# Nanobody mutants against sporulation protein YabP

Target, sporulation protein YabP from an Oscillospiraceae bacterium: MDGGVFMQNNSIAAPQNIVMENRKNLRVSGVKDIDSFTETRIVLSTIMGELVIRGEDLHVTALDAETGDFSMTGNISSCVYSRKSVMDGPIKKLFR

Starting nanobody (VHH), numbered sequentially rather than by an antibody scheme: QVQLQESGGGLVQPGGSLRLSCAASGRLPSNYVASWFRQAPGKEREFVAVALGSGGKTFYADSVQGRFTVSRDDAKNTVYLQMNSLKPEDTAVYYCAISQPVGGGGYNEYWGQGTQVTVSS

A model of the two together, with the target as the first chain:
């Protein structure tokens, strides 16, 4: 298919999926690490940036560090990519 | 099926220490997540600590951060909670919970019967 495109292959970027069911279950692929965790807030470092999950009674149910698969349960109120890890400081001020 | 049994609770003075154990019967895959919860009389059950699978990363409730340490001994199928600098507000029944994935995004969750910790002078 892409044999004519030099050195291009899909190993450059793995897809990231975020699947939320009933605001109770969340699965995220491409997770590199859990930066912080409380029952109301989980911060994930992912291949697509920092992901902040907020809610109540949050629990981690699975983390496979080799595949990057993350699962959790709880009462989820938001799931938001943060610009803080990349855009904190003078750059962030410029875009305001 | 996995059954969990907590032990190591008891009566301790403020500032004292206790080590709780949670022994699992049955087979646990290496990717299980182990957690400790506690429930004081008249209060809802609250999160205390979690130990993730391979890699050993741990997280704590703010109220116990720096005083409690959760750990796993997978060879013994046992999870521990080391509790230091205990305060009267740590008085509760402590529960061990283990969560393991079963594929397709599902998981099994197992709970112990609890062990009483009482911090009193």
């Amino acid at each position: 298919m892409d044999g004519g495109v030099f050195m291009q292959n899909n190993s450059i970027a793995a897809p990231q999926n975020i699947v939320m069911e009933n605001r109770k279950n969340l699965r995220v692929s491409g997770v590199k690490d859990i930066d912080s965790f409380t029952e109301t807030r989980i911060v994930l470092s992912t291949i697509m940036g920092e992901l902040v999950i907020r809610g109540e009674d949050l629990h981690v149910t699975a983390l496979d560090a080799e595949t990057g698969d993350f699962s959790m349960t709880g009462n989820i109120s938001s799931c938001v990519y943060s610009r803080k890890s990349v855009m904190d400081g003078p750059i962030k001020k410029l875009f305001r | 099926q996995v059954q969990l049994q907590e032990s190591g609770g008891g009566l301790v003075q403020p500032g004292g220490s206790l080590r709780l154990s949670c022994a699992a019967s049955g087979r646990l895959p290496s990717n299980y997540v182990a957690s400790w919860f506690r429930q004081a009389p008249g209060k809802e059950r609250e999160f205390v600590a979690v130990a993730l699978g391979s890699g050993g990363k741990t997280f704590y409730a703010d109220s116990v951060q720096g005083r409690f340490t959760v750990s796993r001994d997978d060879a013994k199928n046992t999870v521990y909670l080391q509790m230091n600098s205990l305060k009267p507000e740590d008085t509760a029944v402590y529960y061990c919970a283990i969560s393991q994935p079963v594929g397709g995004g599902g998981y099994n969750e197992y709970w112990g019967q609890g062990t009483q910790v009482t911090v009193s002078s």

All structures and binding outcomes here were estimated computationally, and none has been measured.

## CDR2 beside target D33 and I34

Flag on L52R: possible affinity loss predicted against the starting design. Binder L52, in CDR2, had rested against target I34, a hydrophobic strand residue. With arginine there, the complex could not be modelled reliably, so there were no new contacts to inspect. A long, charged side chain was probably a poor match for this nonpolar spot. The starting design remained the running best.

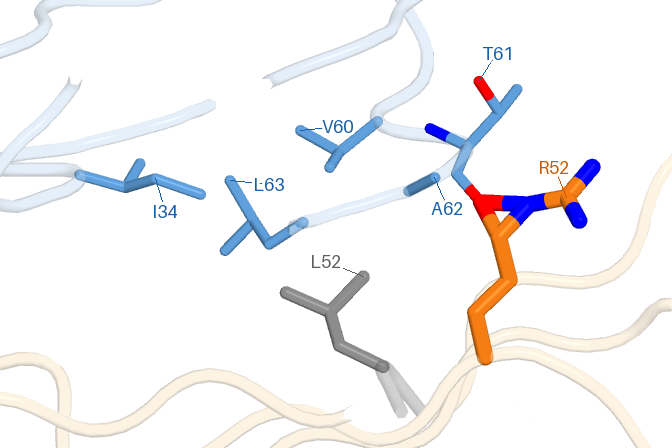
Binder mutation L52R near target I34, V60 and L63, with the old side chain in gray, the new one in orange and target residues in blue. The close-ups each come from a single predicted structure, whose polar contacts are dashed; only those that persist from model to model count as bonds in the text.

The short version for K57I: likely worse binding, by prediction. In CDR2, binder K57 had lain against target D33, formed a salt bridge with it and donated a hydrogen bond to the backbone of target I34. An isoleucine side chain can make neither polar interaction, which may explain the result, although the mutant's placement was too uncertain to check. Lysine stayed.

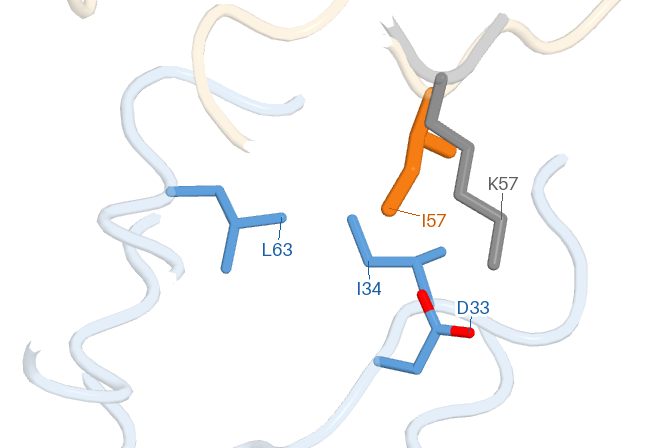
K57I laid onto the earlier design's pose, with target D33, I34 and L63.

## CDR3 near target T61 and R27

For the S99M mutant, the predicted binding affinity declined. Binder S99, in CDR3, had only grazed target T61, and methionine gave no dependable model of the complex. So faint a contact explained little, but the site may have lacked room for a much longer side chain. The mutation was dropped.

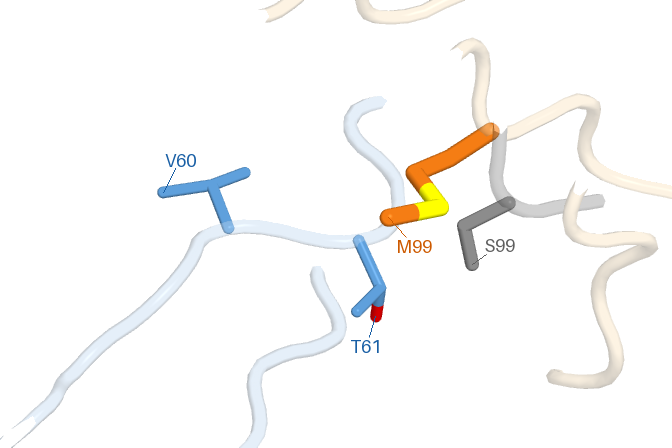
S99M with target V60 and T61.

The computed affinity of the G104V mutant, set against the running best, came out about even. Binder G104, further along CDR3, had brushed target R27, while the valine found no consistent partner on the target. The added hydrophobic surface apparently had nothing to cover, and glycine was retained.

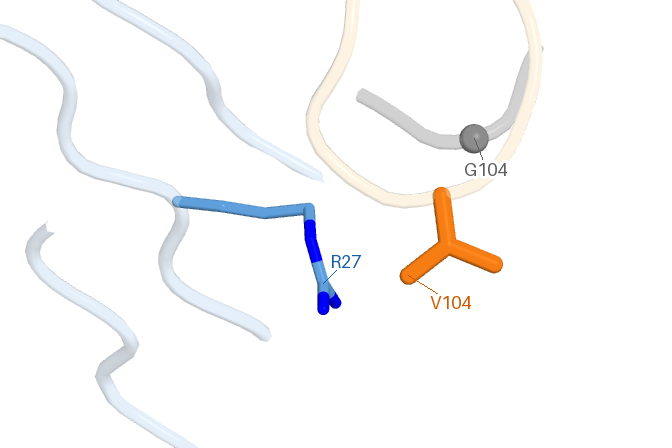
G104V with target R27.

## CDR2 across the target strands

Our calculations indicated that K57S disfavored complex formation with the target. Serine is polar, but it lacks the charge and reach that let binder K57 pair with target D33, and no trustworthy binding mode emerged. Both a hydrophobic and a small polar replacement had now fallen behind, which pointed to the long, positive side chain as the useful feature. The running best was unchanged.

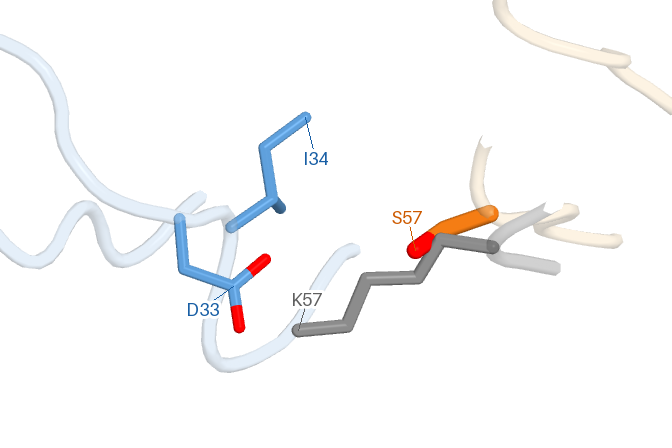
K57S with target D33 and I34.

Flag on F59V: a possible loss of modelled affinity. The ring of binder F59, in CDR2, had stretched along target I34, D35, S36 and F37. The valine mutant could not be placed with confidence. A short, branched side chain presumably could not cover that length of strand as a flat ring did, and phenylalanine was kept.

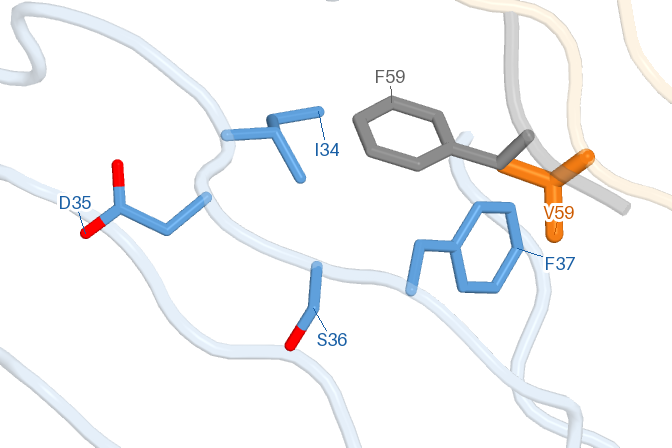
F59V with target I34, D35, S36 and F37.

The short version for L52Y: weaker binding expected. Tyrosine replaced the CDR2 leucine that had met target I34, and the prediction settled on no clear arrangement. Like arginine, tyrosine is larger than leucine and ends in a polar group, so either size or polarity could have been at fault. It was not carried forward.

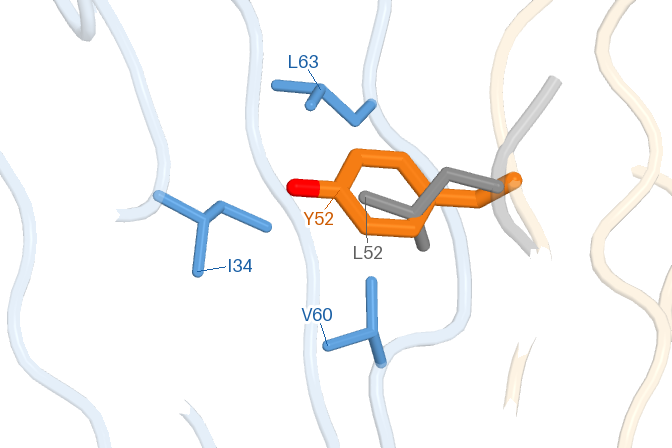
L52Y laid onto the earlier design's pose, with target I34, V60 and L63.

For the L52I mutant, the predicted binding affinity improved. Where leucine had engaged only target I34, binder I52 also reached target V60 and L63, linking hydrophobic residues from two strands. Isoleucine is the same size as leucine but branches closer to the backbone, so shape seemed to matter at a site that had accepted neither larger residue.

Binder K57 lost its hydrogen bond to the target I34 backbone in this model. That bond was evidently dispensable here, suggesting that the salt bridge was the lysine's more important role. L52I became the running best.

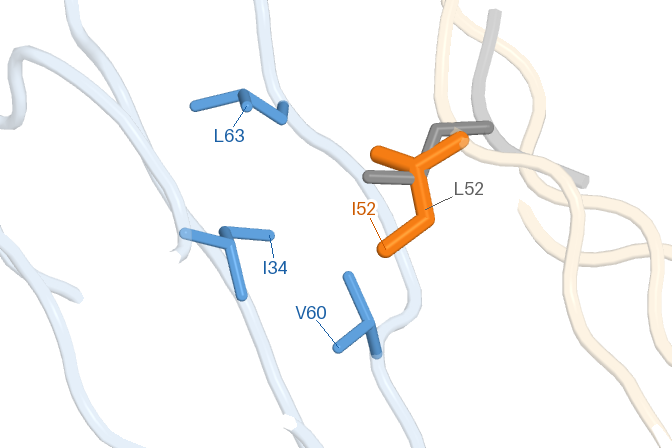
L52I with target I34, V60 and L63.

## The CDR loops around target T61 and F37

The computed affinity of the S99T mutant, set against the running best, came out ahead. In the L52I background, binder S99 already sat against target T61. Threonine kept that contact and added a hydrogen bond to the T61 backbone. Its extra methyl group may have held the hydroxyl in a useful orientation, whereas methionine had added length and removed the hydroxyl altogether. The running best became L52I/S99T.

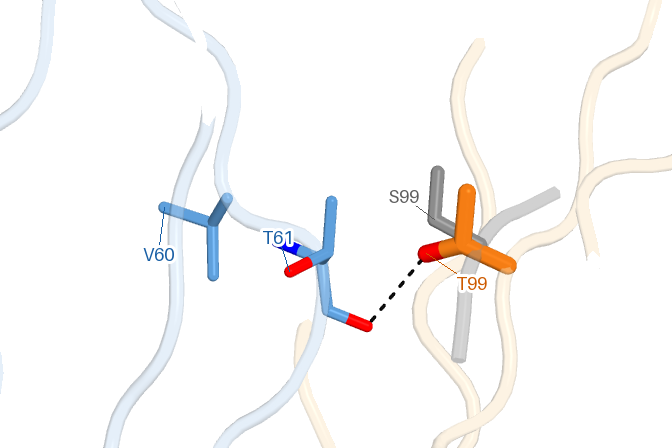
S99T with target V60 and T61.

Our calculations indicated that F59W/G105T made complex formation less favorable. Binder W59 still met target I34, S36 and F37, but lost the phenylalanine's contact with D35. In CDR3, binder G105 had only skimmed target R27, while T105 reached target V19 and E21 and hydrogen-bonded to the latter. Binder N31 also settled against target D64.

These additions did not translate into a predicted gain. A poorer fit of the larger ring was plausible, but neither mutation was tested alone, so the loss could not be assigned. Both were dropped.

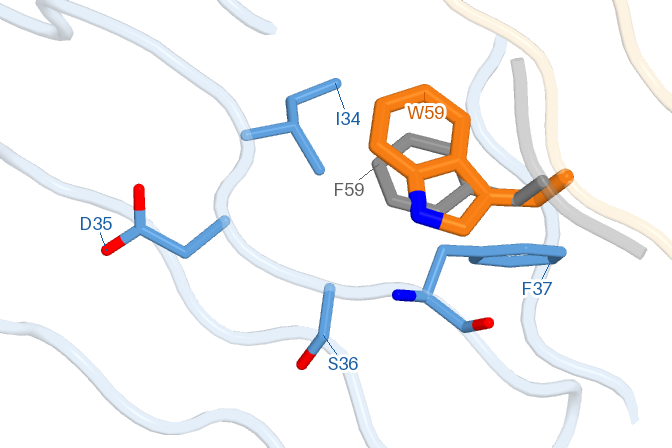
F59W with target I34, D35, S36 and F37.

Flag on T99S/E109R: a possible drop in predicted affinity. Returning binder position 99 to serine preserved the contact with target T61 but removed the hydrogen bond to its backbone. Binder position 109, also in CDR3, had no lasting target contact as either glutamate or arginine. The earlier single mutant made the loss of threonine a likely cause, though an effect of the charge reversal could not be excluded. The running best stood.

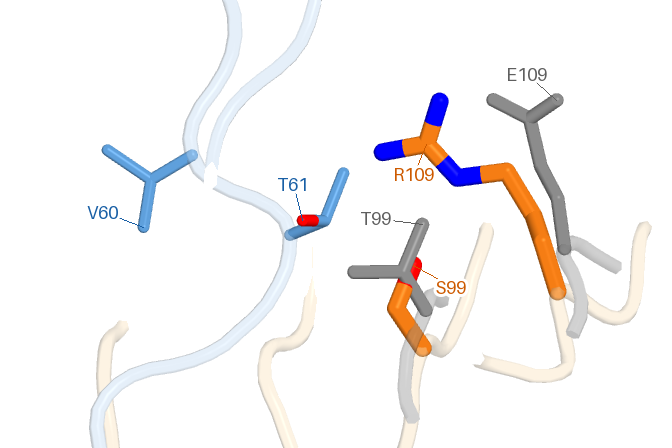
T99S/E109R with target V60 and T61.

## CDR1 and CDR3 along target T61 to D64

The short version for N31G: the prediction pointed to worse binding. Binder N31, in CDR1, had made glancing contacts with target A62, L63 and D64. Glycine instead formed a backbone-to-backbone hydrogen bond with target L63. The contacts did not explain the decline, although glycine's flexibility can raise the cost of ordering a loop. The single mutant was set aside.

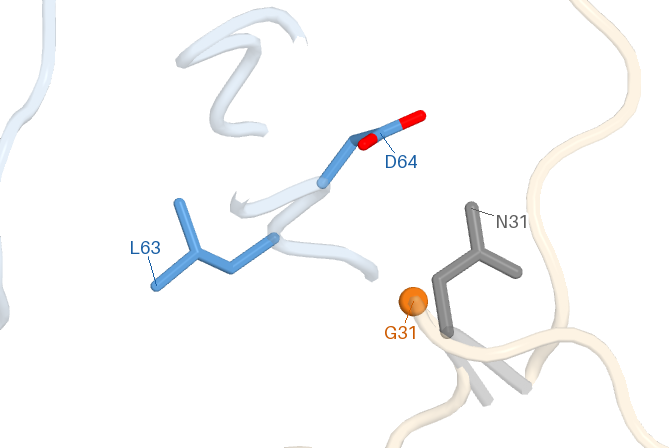
N31G with target L63 and D64.

For the G105E/Y107T mutant, the modelled binding affinity declined. In CDR3, binder Y107 had spanned target T61 and T73, and the smaller threonine kept only T61. Binder E105, like the glycine before it, stayed at the fringe of target R27 and formed no salt bridge despite its opposite charge. Losing the tyrosine's reach was a reasonable explanation, but the two mutations were not separated. Neither was kept.

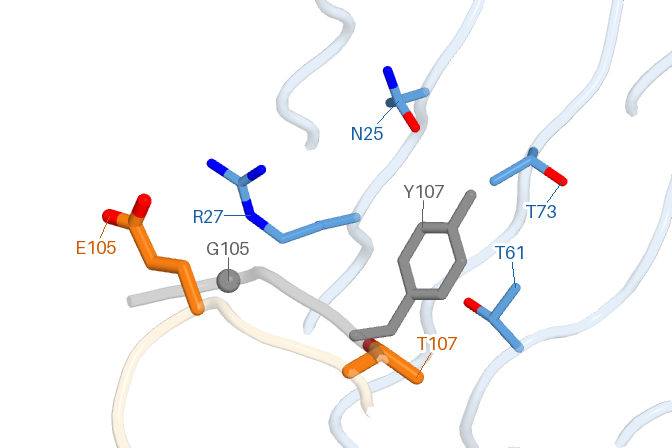
G105E/Y107T with target N25, R27, T61 and T73.

The predicted affinity of the N31G/Q100G mutant, set against the running best, came out ahead. Binder G31 again traded the asparagine's light contacts for a backbone hydrogen bond with target L63, and this time neighboring binder S30 gained a hydrogen bond to target D64. Binder position 100, in CDR3, had only marginal contact with target T61 before and after.

Because N31G alone had fallen behind in the same background, adding Q100G made the difference, apparently indirectly. Removing the glutamine side chain may have given CDR1 room to settle along the target strand. Q100G was never tested alone, so whether it needed G31 remained open. Both mutations joined the running best.

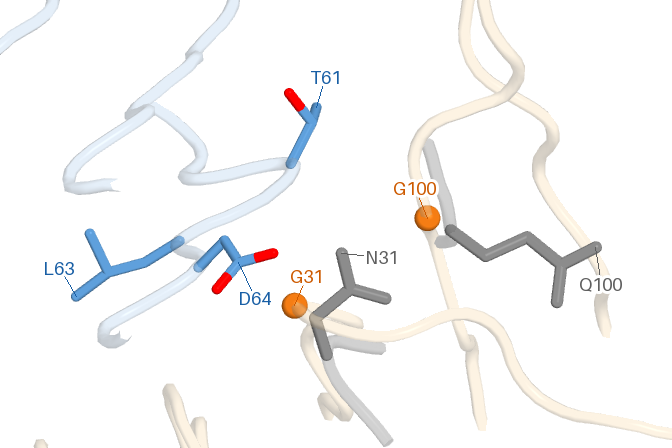
N31G/Q100G with target T61, L63 and D64.

## CDR2 at target F37 and CDR3 at target R27

Our calculations indicated that F59L strongly disfavored complex formation with the target. Binder F59 had still covered target I34 through F37, and with leucine the model gave no credible docking arrangement. Leucine kept the hydrophobic character but not the broad, flat ring. Together with the valine mutant, this suggested that hydrophobicity alone was insufficient here. F59 was retained.

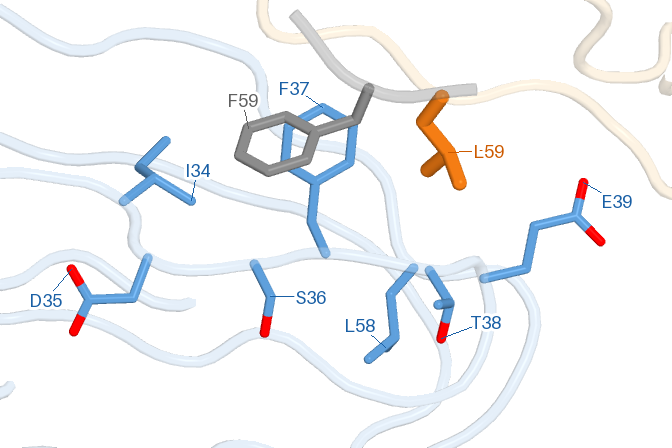
F59L with target I34 through E39 and L58.

Flag on G105K: possibly no real change in predicted affinity. Binder G105 had been only loosely in touch with target R27. Lysine formed a salt bridge with target E21 but also lay against R27, bringing two positive charges close together. Attraction and repulsion may have roughly cancelled, and the mutation was not adopted.

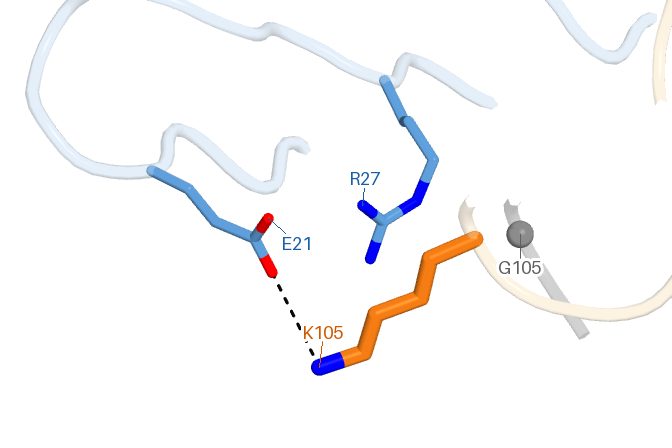
G105K with target E21 and R27.

## The whole interface

The overall best design carried N31G/L52I/S99T/Q100G. It was predicted to bind far better than the starting nanobody, with moderate confidence in the modelled interface.

Its sequence: QVQLQESGGGLVQPGGSLRLSCAASGRLPSGYVASWFRQAPGKEREFVAVAIGSGGKTFYADSVQGRFTVSRDDAKNTVYLQMNSLKPEDTAVYYCAITGPVGGGGYNEYWGQGTQVTVSS

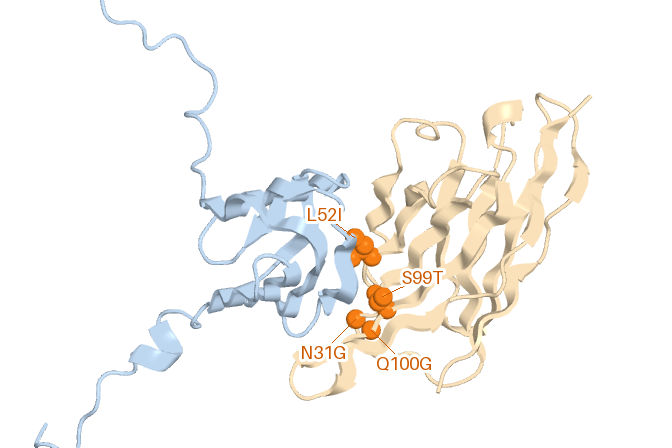
The whole final complex, with the target in pale blue, the binder in pale orange and side chains that differ from the start as orange spheres.

The predictions favored a binder that covered two stretches of YabP strand, D33 to F37 and H59 to D64. Along the first, they favored lysine at binder position 57 to pair with target D33, and phenylalanine at 59 to lie along target I34 to F37. Between the stretches, the compact, branched binder I52 joined target I34, V60 and L63.

Along the second stretch, the predictions favored hydrogen bonds to the target backbone, from the small hydroxyl-bearing binder T99 to target T61 and from binder G31 to target L63. G31 was favored only alongside G100, a pairing that also brought binder S30 to target D64. Binder Y107 lay against target T61, though its value was not tested separately.

Several unmutated, largely hydrophobic residues completed the modelled interface. Binder V33 met target V60 to A62, binder P101 met target A62, and binder V50 met target F37. From the framework, binder F47 lay against target F37 and E39, and binder F37 against target H59.

The predictions argued against large, polar-tipped residues at binder position 52, removal of the charge at 57, smaller aliphatic residues at 59 and a long side chain at 99. Side chains added at 104 or 105 brought no computed benefit in any mutant tried, even when they made new contacts.